# Side-chain replacements in a minibinder against a Solanum transcription cofactor

The target, a transcription cofactor from Solanum or possibly one domain of it: MEMNIDNNTPAPVHSTVQTENENGVDWQEELYQKIKSMKEMYLSDVNNLYEKIASEVQHSLPNDRIEKLKMLKMTLERIMLFLRLNKHDINLVQKEKLPSVEKHISFFLSGKNLHKPTSSPMQG

The starting 66-residue minibinder: SPSLTFEDQVRIVAGFVSLVAEQNGEDNPRVDRIAREARRELRRARGDPREMERVADRFLDRLQSA

Co-folded model of the target and the binder:
């Protein structure tokens, strides 16, 4: 039995596809552009901090401090993987992680004056 | 650790603050206050890497046990 699509009032399907911005290329492209901007601004500093923490973990005797540094190391690894996402890797899971990633970067790099004019010397 | 600078220690504490806040659902103002307090205490220990490490450790412990 073949179901015949007569009469379509399927025009609503096309007009309501505006939600495709959320499911399709636009929201994925928007997120990718945001991630790419974050990568350009922060990845070098994030990686620098990561390398220092990883070195400390590797060269120190185990203790409570090192266990906490291991947690930070893993978080920085997740952040760097997130910042290196290609457009086609982006899905709803990554979309949900963006606020957390931004927040962590903001705190990890709080000692750097990322928004301050470079022409104004900073006094410590 | 001798290889970690003042800025590194501030970033370590601030990063850990954000992790604990995320786990506990705490808002940013309290998290920001703790991070600012840590920066002030680390600044007072500047020039003494072992004291900076001890300060950072106390803040990490405070955050984990809070």
């Amino acid at each position: 039995m073949e179901m015949n699509i007569d009469n379509n009032t399927p025009a609503p399907v096309h007009s309501t596809v505006q939600t495709e911005n959320e499911n399709g290329v636009d929201w994925q492209e928007e997120l990718y552009q945001k991630i790419k901007s974050m990568k350009e601004m922060y990845l070098s500093d994030v990686n620098n901090l990561y390398e220092k923490i990883a070195s400390e973990v590797q060269h120190s005797l185990p203790n409570d401090r090192i266990e906490k540094l291991k947690m930070l190391k893993m978080t920085l690894e997740r952040i760097m993987l997130f910042l290196r996402l290609n457009k086609h890797d982006i899905n709803l899971v990554q979309k949900e992680k963006l606020p957390s990633v931004e927040k962590h970067i903001s705190f990890f790099l709080s000692g750097k004056n990322l928004h301050k004019p470079t022409s104004s010397p900073m006094q410590g | 650790s001798p290889s970690l600078t003042f800025e590194d220690q501030v970033r370590i504490v601030a990063g850990f603050v954000s992790l604990v806040a995320e786990q506990n659902g705490e808002d940013n103002p309290r998290v920001d206050r703790i991070a600012r307090e840590a920066r002030r205490e680390l600044r007072r220990a500047r020039g003494d890497p072992r004291e900076m490490e001890r300060v950072a450790d106390r803040f990490l412990d405070r955050l984990q046990s809070a």

The site is mostly helical. Its hydrophobic residues include Leu49, Ile53, Leu69, Met71, Leu72, Phe107 and Phe108, accompanied by Lys52, Arg65, Lys68 and His104. The binder lays its first helix along the hydrophobic surface, while acidic residues on its third helix pair with target Arg65 and Lys68.

Every structure and binding outcome here is computed, and nothing was measured. Each variant is built on, and compared with, the best design so far, called the template.

## R11E/E53K

Under R11E/E53K, predicted binding is far worse. In the template, binder Arg11 packs against target Leu49, Phe108 and Leu109, and binder Glu53 forms a salt bridge with Arg65. The variant has no reliable pose. Glu11 may bring a carboxylate too near hydrophobic residues, and Lys53 may repel Arg65.

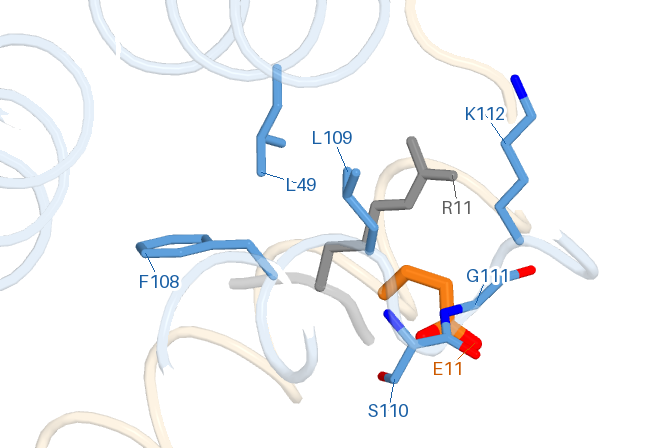
R11E overlaid on the template's pose near target Leu49, Phe108 and Leu109, with the old side chain gray, the new one orange and target residues blue. In every panel, a dashed line is a polar contact in that particular model; the description keeps to bonds found in a majority of the models.

## I12L/L19H

Variant I12L/L19H is predicted to be affinity-lowering. Binder Leu12 keeps target Leu69 and Leu72 but loses Ile53. His19 retains Met71 and gives up Leu72, Thr75 and His104, suggesting that a polar ring fits this patch less well than leucine.

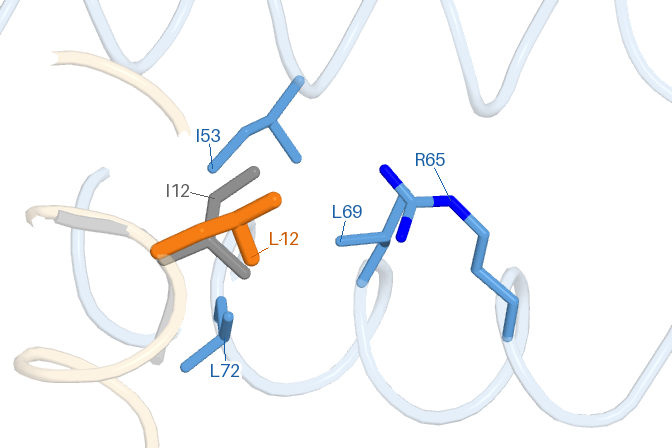
I12L beside target Ile53, Leu69 and Leu72.

## F16M/Q23V

The model suggests that F16M/Q23V leaves affinity far lower than before. Binder Met16 meets the same target residues as phenylalanine did, Lys68, Met71 and Leu72, while Val23 loses only a glancing contact with Met71. These contacts do not explain so large a drop.

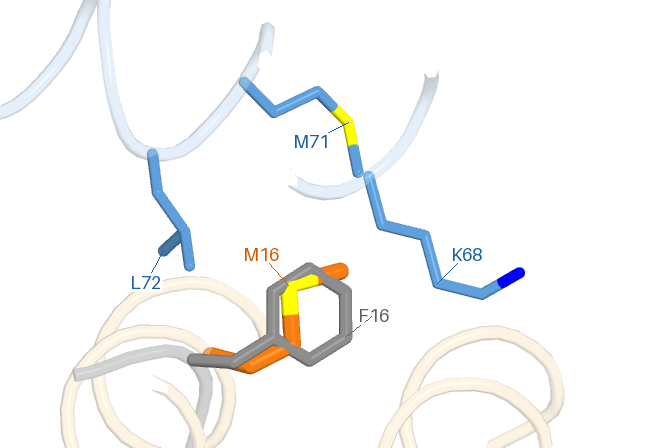
F16M against target Lys68, Met71 and Leu72.

## G15A/L19F

If we introduce G15A/L19F, we expect much looser binding. Binder Gly15 only grazes target Leu72, Phe107 and Phe108, whereas alanine packs against Leu72 and Phe108. Phe19, however, keeps only Met71. Binder Ala14 gains Phe108, but Arg11 loses it, Ser18 leaves Phe107, and Glu22 loses its hydrogen bond to Ser100. The added bulk may shift the whole helix.

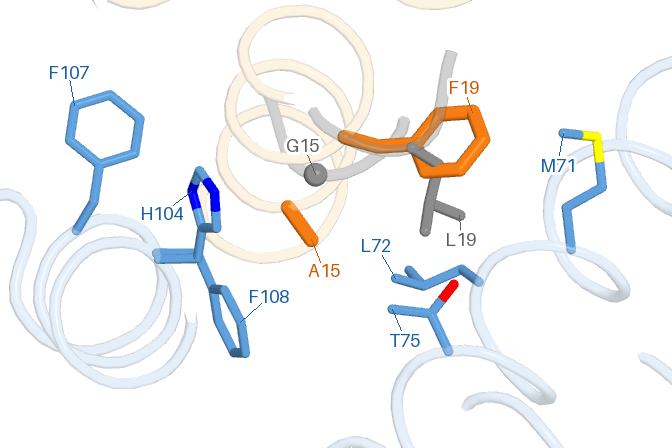
G15A and L19F among target Met71, Leu72, Thr75, His104, Phe107 and Phe108.

## I12E/D57E

Under I12E/D57E, modelled binding is much worse, and the pose becomes uncertain. Binder Ile12 sits among target Ile53, Leu69 and Leu72, where burying a charge is probably costly. Glu57 keeps the charge that pairs Asp57 with target Arg65, but its extra length could disturb that bridge.

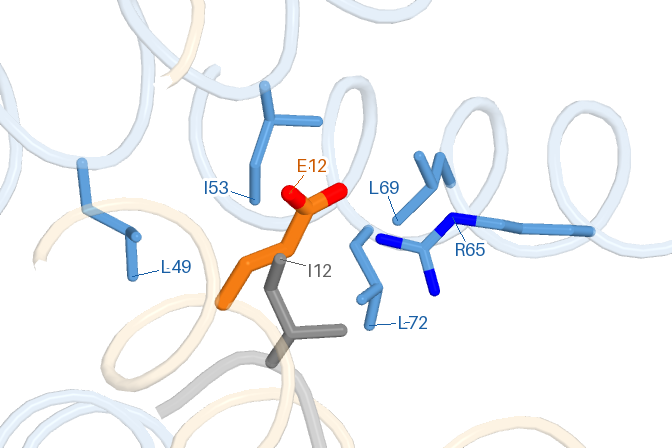
I12E overlaid on the template's pose near target Ile53, Leu69 and Leu72.

## R11F/E22Q

Variant R11F/E22Q is predicted to be strongly affinity-lowering, with no dependable pose. A rigid ring may be unable to follow the path of binder Arg11 across target Leu49, Phe108 and Leu109. Gln22 also removes the charge from a residue that hydrogen-bonds to target Ser100 and His104.

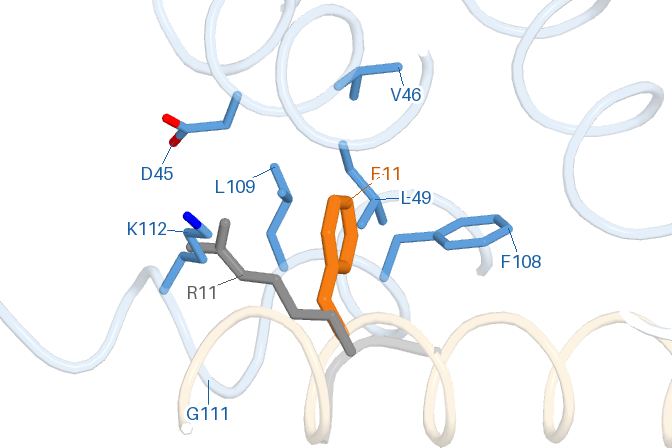
R11F near target Leu49, Phe108 and Leu109.

## L4E/D8S

The model suggests that L4E/D8S leaves affinity far lower, and it cannot place the binder reliably. Binder Leu4 and Asp8 both pack against target Lys52, with Asp8 adding a salt bridge. Changing both may strip away the packing around this lysine, even though Glu4 offers a complementary charge.

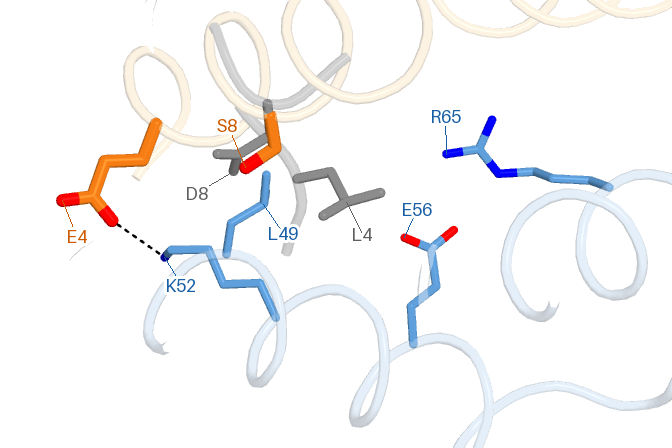
L4E and D8S near target Leu49, Lys52 and Glu56.

## A14L/S18N

If we introduce A14L/S18N, we expect roughly steady binding. Binder Leu14 packs on target Phe107 as alanine did. Asn18 preserves serine's hydrogen bond to His104 and its contact with Phe107, and also reaches Lys103. Meanwhile, binder Glu22 stops packing on His104 and Gln64 loses its hydrogen bond to Lys68. Gains and losses may cancel, and the template stays.

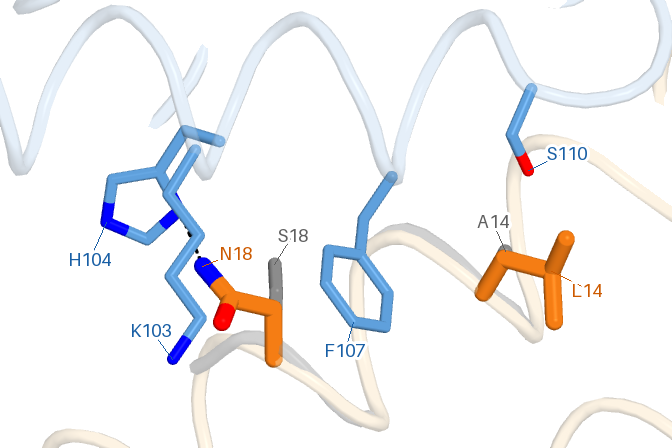
A14L and S18N beside target Lys103, His104 and Phe107.

## R11H/G15P

Under R11H/G15P, predicted binding is far worse, and no clear pose emerges. Histidine lacks the flexible reach of binder Arg11 toward target Leu49, Phe108 and Leu109. Proline at binder position 15 removes a backbone hydrogen-bond donor in mid-helix and may crowd the target.

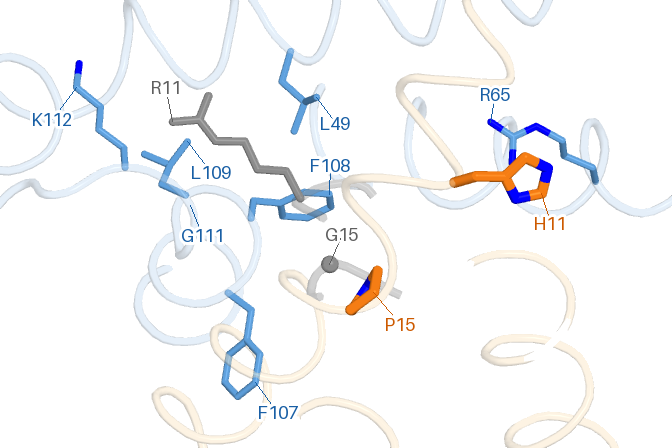
R11H and G15P overlaid on the template's pose near target Leu49, Phe107, Phe108 and Leu109.

## E7D/V31I

Variant E7D/V31I is predicted to be affinity-preserving. Binder Glu7 only brushes target Gly111 and Lys112, and Val31, on the second helix, packs against Phe107. Neither replacement holds a lasting contact, so both positions seem peripheral. The template is unchanged.

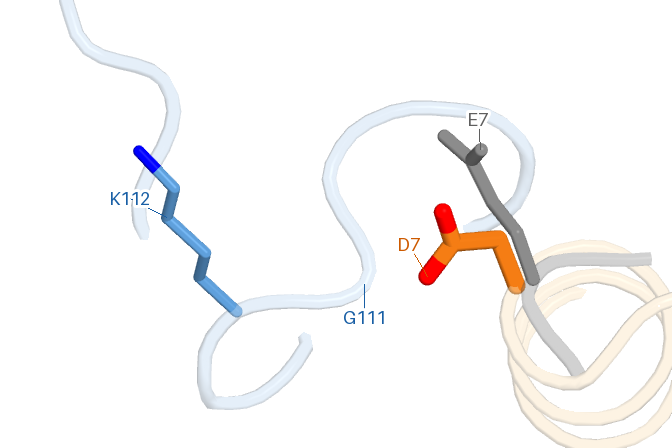
E7D near target Gly111 and Lys112.

## S3P/D8L

The model suggests that S3P/D8L leaves affinity higher than before. Binder Leu8 still packs against target Lys52 but gives up the salt bridge, and Pro3 loses serine's faint contact with Glu56. The contacts do not explain the gain, although proline might stiffen the binder's opening loop. This variant becomes the template.

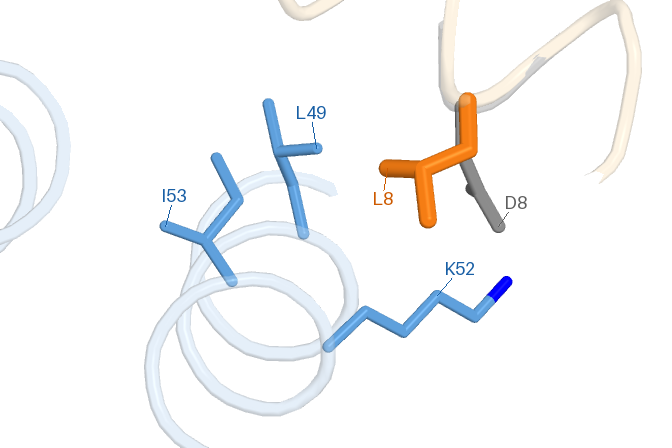
D8L beside target Leu49, Lys52 and Ile53.

## E22L/D57E

If we introduce E22L/D57E, we expect much looser binding. Binder Leu22 still packs on target His104 but cannot make glutamate's hydrogen bonds to it or to Ser100. Glu57 barely reaches Arg65, losing the salt bridge of Asp57. Either loss could be responsible, and the second shows that conserving a charge need not conserve its interaction.

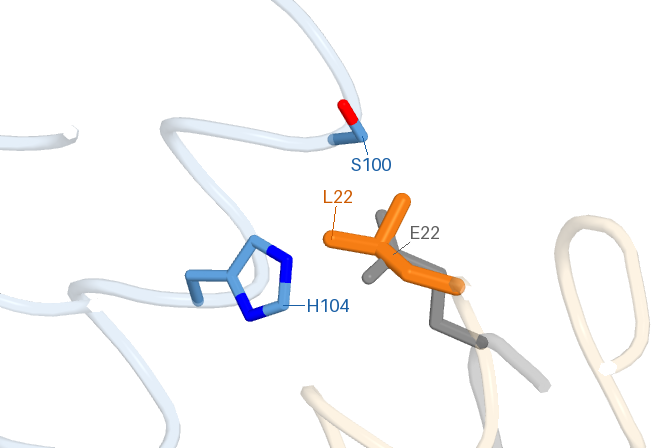
E22L beside target Ser100 and His104.

## L8D/A14H

Under L8D/A14H, predicted binding is better. Binder Asp8 restores the salt bridge with target Lys52. Ala14 only skims Phe107 in this template, whereas His14 hydrogen-bonds to Ser110 in a target loop. Either polar contact could contribute. The new template differs from the start by S3P/A14H.

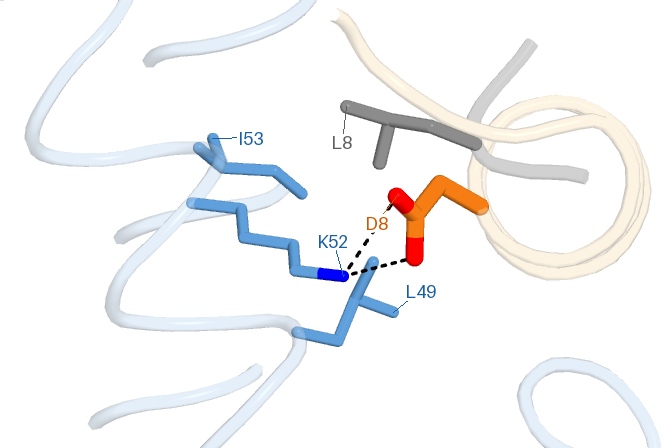
L8D beside target Leu49, Lys52 and Ile53.

## V17T/A21K

Variant V17T/A21K is predicted to be affinity-enhancing. Binder Thr17 packs on target Phe107 as valine did. Ala21 has no lasting contact, but the longer Lys21 reaches Phe107, plausibly laying its hydrocarbon stem against the ring. Both replacements join the template.

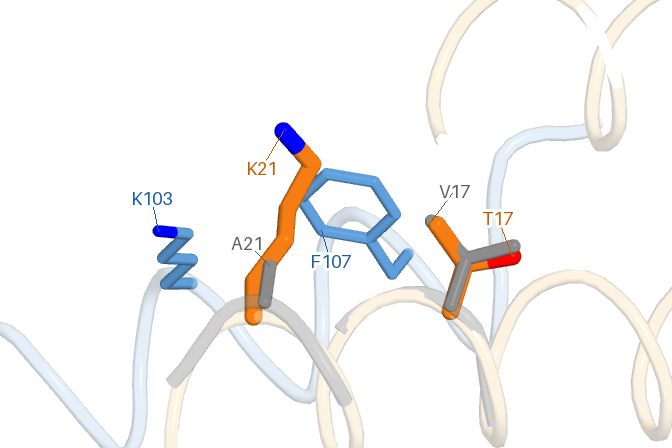
V17T and A21K near target Lys103 and Phe107.

## I12L/H14G

The model suggests that I12L/H14G leaves affinity about where it was, so the template stays. This time binder Leu12 keeps target Ile53, Leu69 and Leu72, hinting that His19 was the main problem in I12L/L19H. Gly14 drops the hydrogen bond to Ser110 and only grazes Phe107 and Phe108, so that bond appears dispensable.

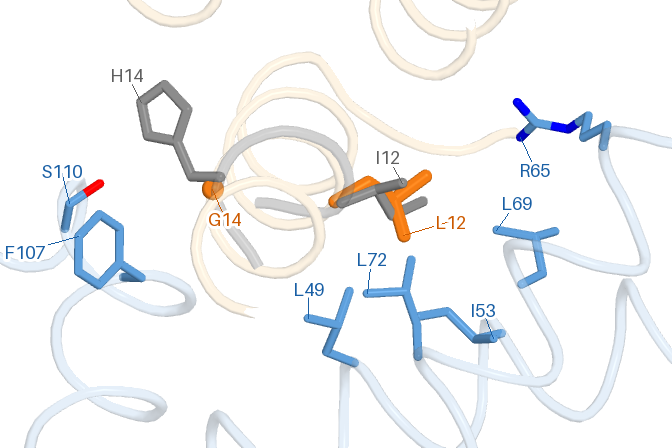
I12L and H14G with target Ile53, Leu69, Leu72, Phe107 and Ser110.

## R11Q/T17V

If we introduce R11Q/T17V, we expect steady binding, and neither replacement is carried forward. Binder Gln11 loses target Leu109 but keeps Leu49 and Phe108, suggesting that a flexible, unbranched side chain can serve here without a positive charge. Val17 still packs on Phe107, which points to Lys21 as the likelier source of the earlier gain.

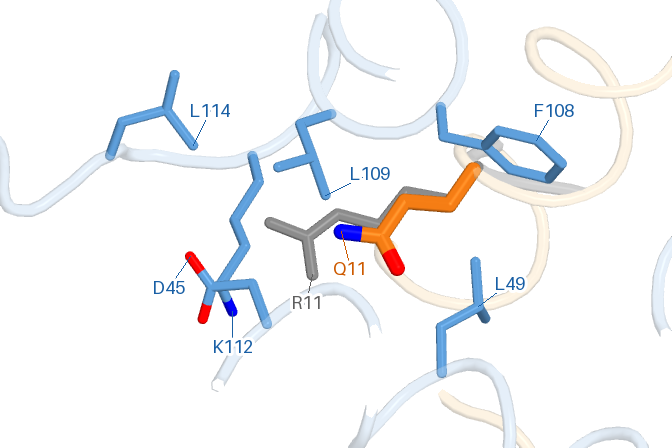
R11Q beside target Leu49, Phe108 and Leu109.

## L4K/G15D

Under L4K/G15D, modelled binding is far worse, with no settled pose. Lysine in place of binder Leu4 may repel target Lys52. Asp15 would add both bulk and charge where glycine lies close to target Leu72, Phe107 and Phe108.

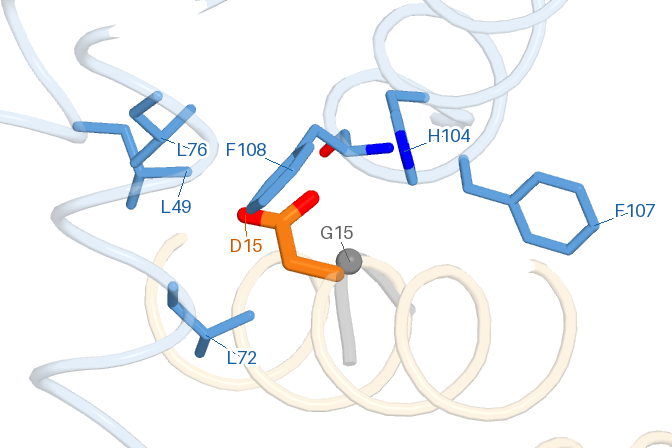
G15D overlaid on the template's pose near target Leu72, Phe107 and Phe108.

## D8Q/L60Y

Variant D8Q/L60Y is predicted to be strongly affinity-lowering, and its pose is unreliable. Binder Gln8 cannot form a salt bridge with target Lys52, though an earlier template managed without one. Suspicion therefore also falls on Tyr60, which may be too large for the space where Leu60 packs on target Lys68.

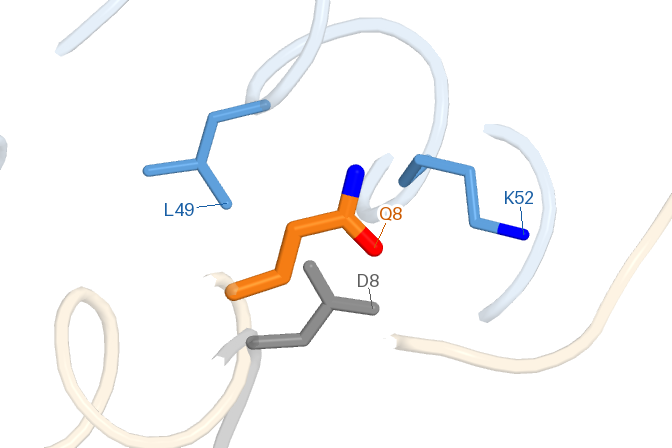
D8Q near target Leu49 and Lys52.

## D8L/R11Y

The model suggests that D8L/R11Y leaves affinity far lower, again without a trustworthy pose. Leucine was previously tolerated in place of binder Asp8, next to target Lys52. Tyr11 is thus the likelier cause, as another ring replacing the flexible arginine against target Leu49, Phe108 and Leu109.

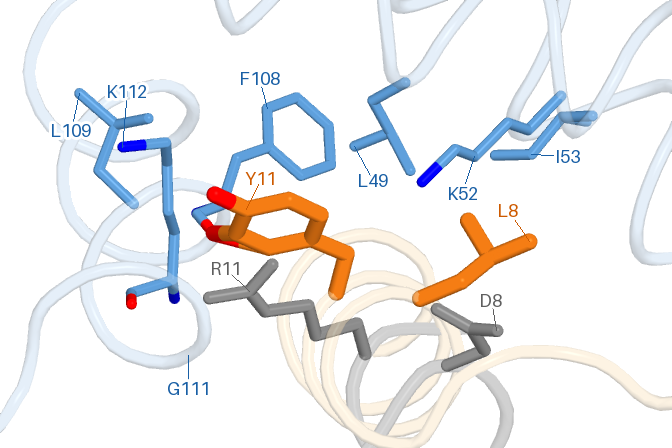
D8L and R11Y near target Leu49, Lys52, Phe108 and Leu109.

## The resulting design

The best design carries S3P/A14H/V17T/A21K. Its interface is modelled with confidence, and it is predicted to bind far better than the start.

Its sequence: SPPLTFEDQVRIVHGFTSLVKEQNGEDNPRVDRIAREARRELRRARGDPREMERVADRFLDRLQSA

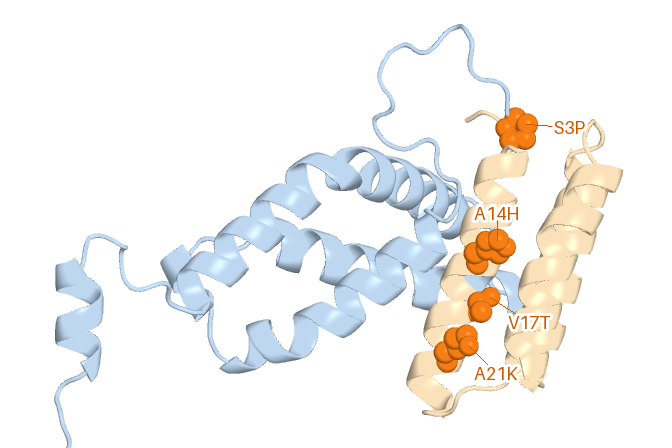
The final complex, with the target pale blue, the binder pale orange and side chains that differ from the start as orange spheres.

## What this target wants from a binder

Because replacements came in pairs, preferences at single positions remain inferences. The predictions favor a hydrophobic center on the binder's first helix: isoleucine or leucine at 12, phenylalanine at 16 and leucine at 19, covering target Ile53, Leu69, Met71, Leu72 and Thr75. Glycine at 15 appears to leave room for a close fit. Position 11 suits flexible arginine or glutamine against target Leu49 and Phe108.

Around this center, the predictions favor binder Ser18 or Asn18 and Glu22 for hydrogen bonds to target His104, and Lys21 against Phe107. Binder Leu4 with aspartate or leucine at 8 covers target Lys52. On the third helix, Glu53 and Asp57 face target Arg65, while Leu60 and Asp61 meet Lys68. Pro3 accompanies a predicted gain, and positions 7, 14, 17 and 31 allow some variation.

The changes to avoid, judging by the computed outcomes, are rings or glutamate at binder position 11, charge at 4 or 12, anything larger than glycine at 15, and rings at 19. Removing the carboxylate at 22, reversing the charge at 53, lengthening Asp57 and replacing Phe16 or Leu60 also appear only in variants predicted to bind much more weakly.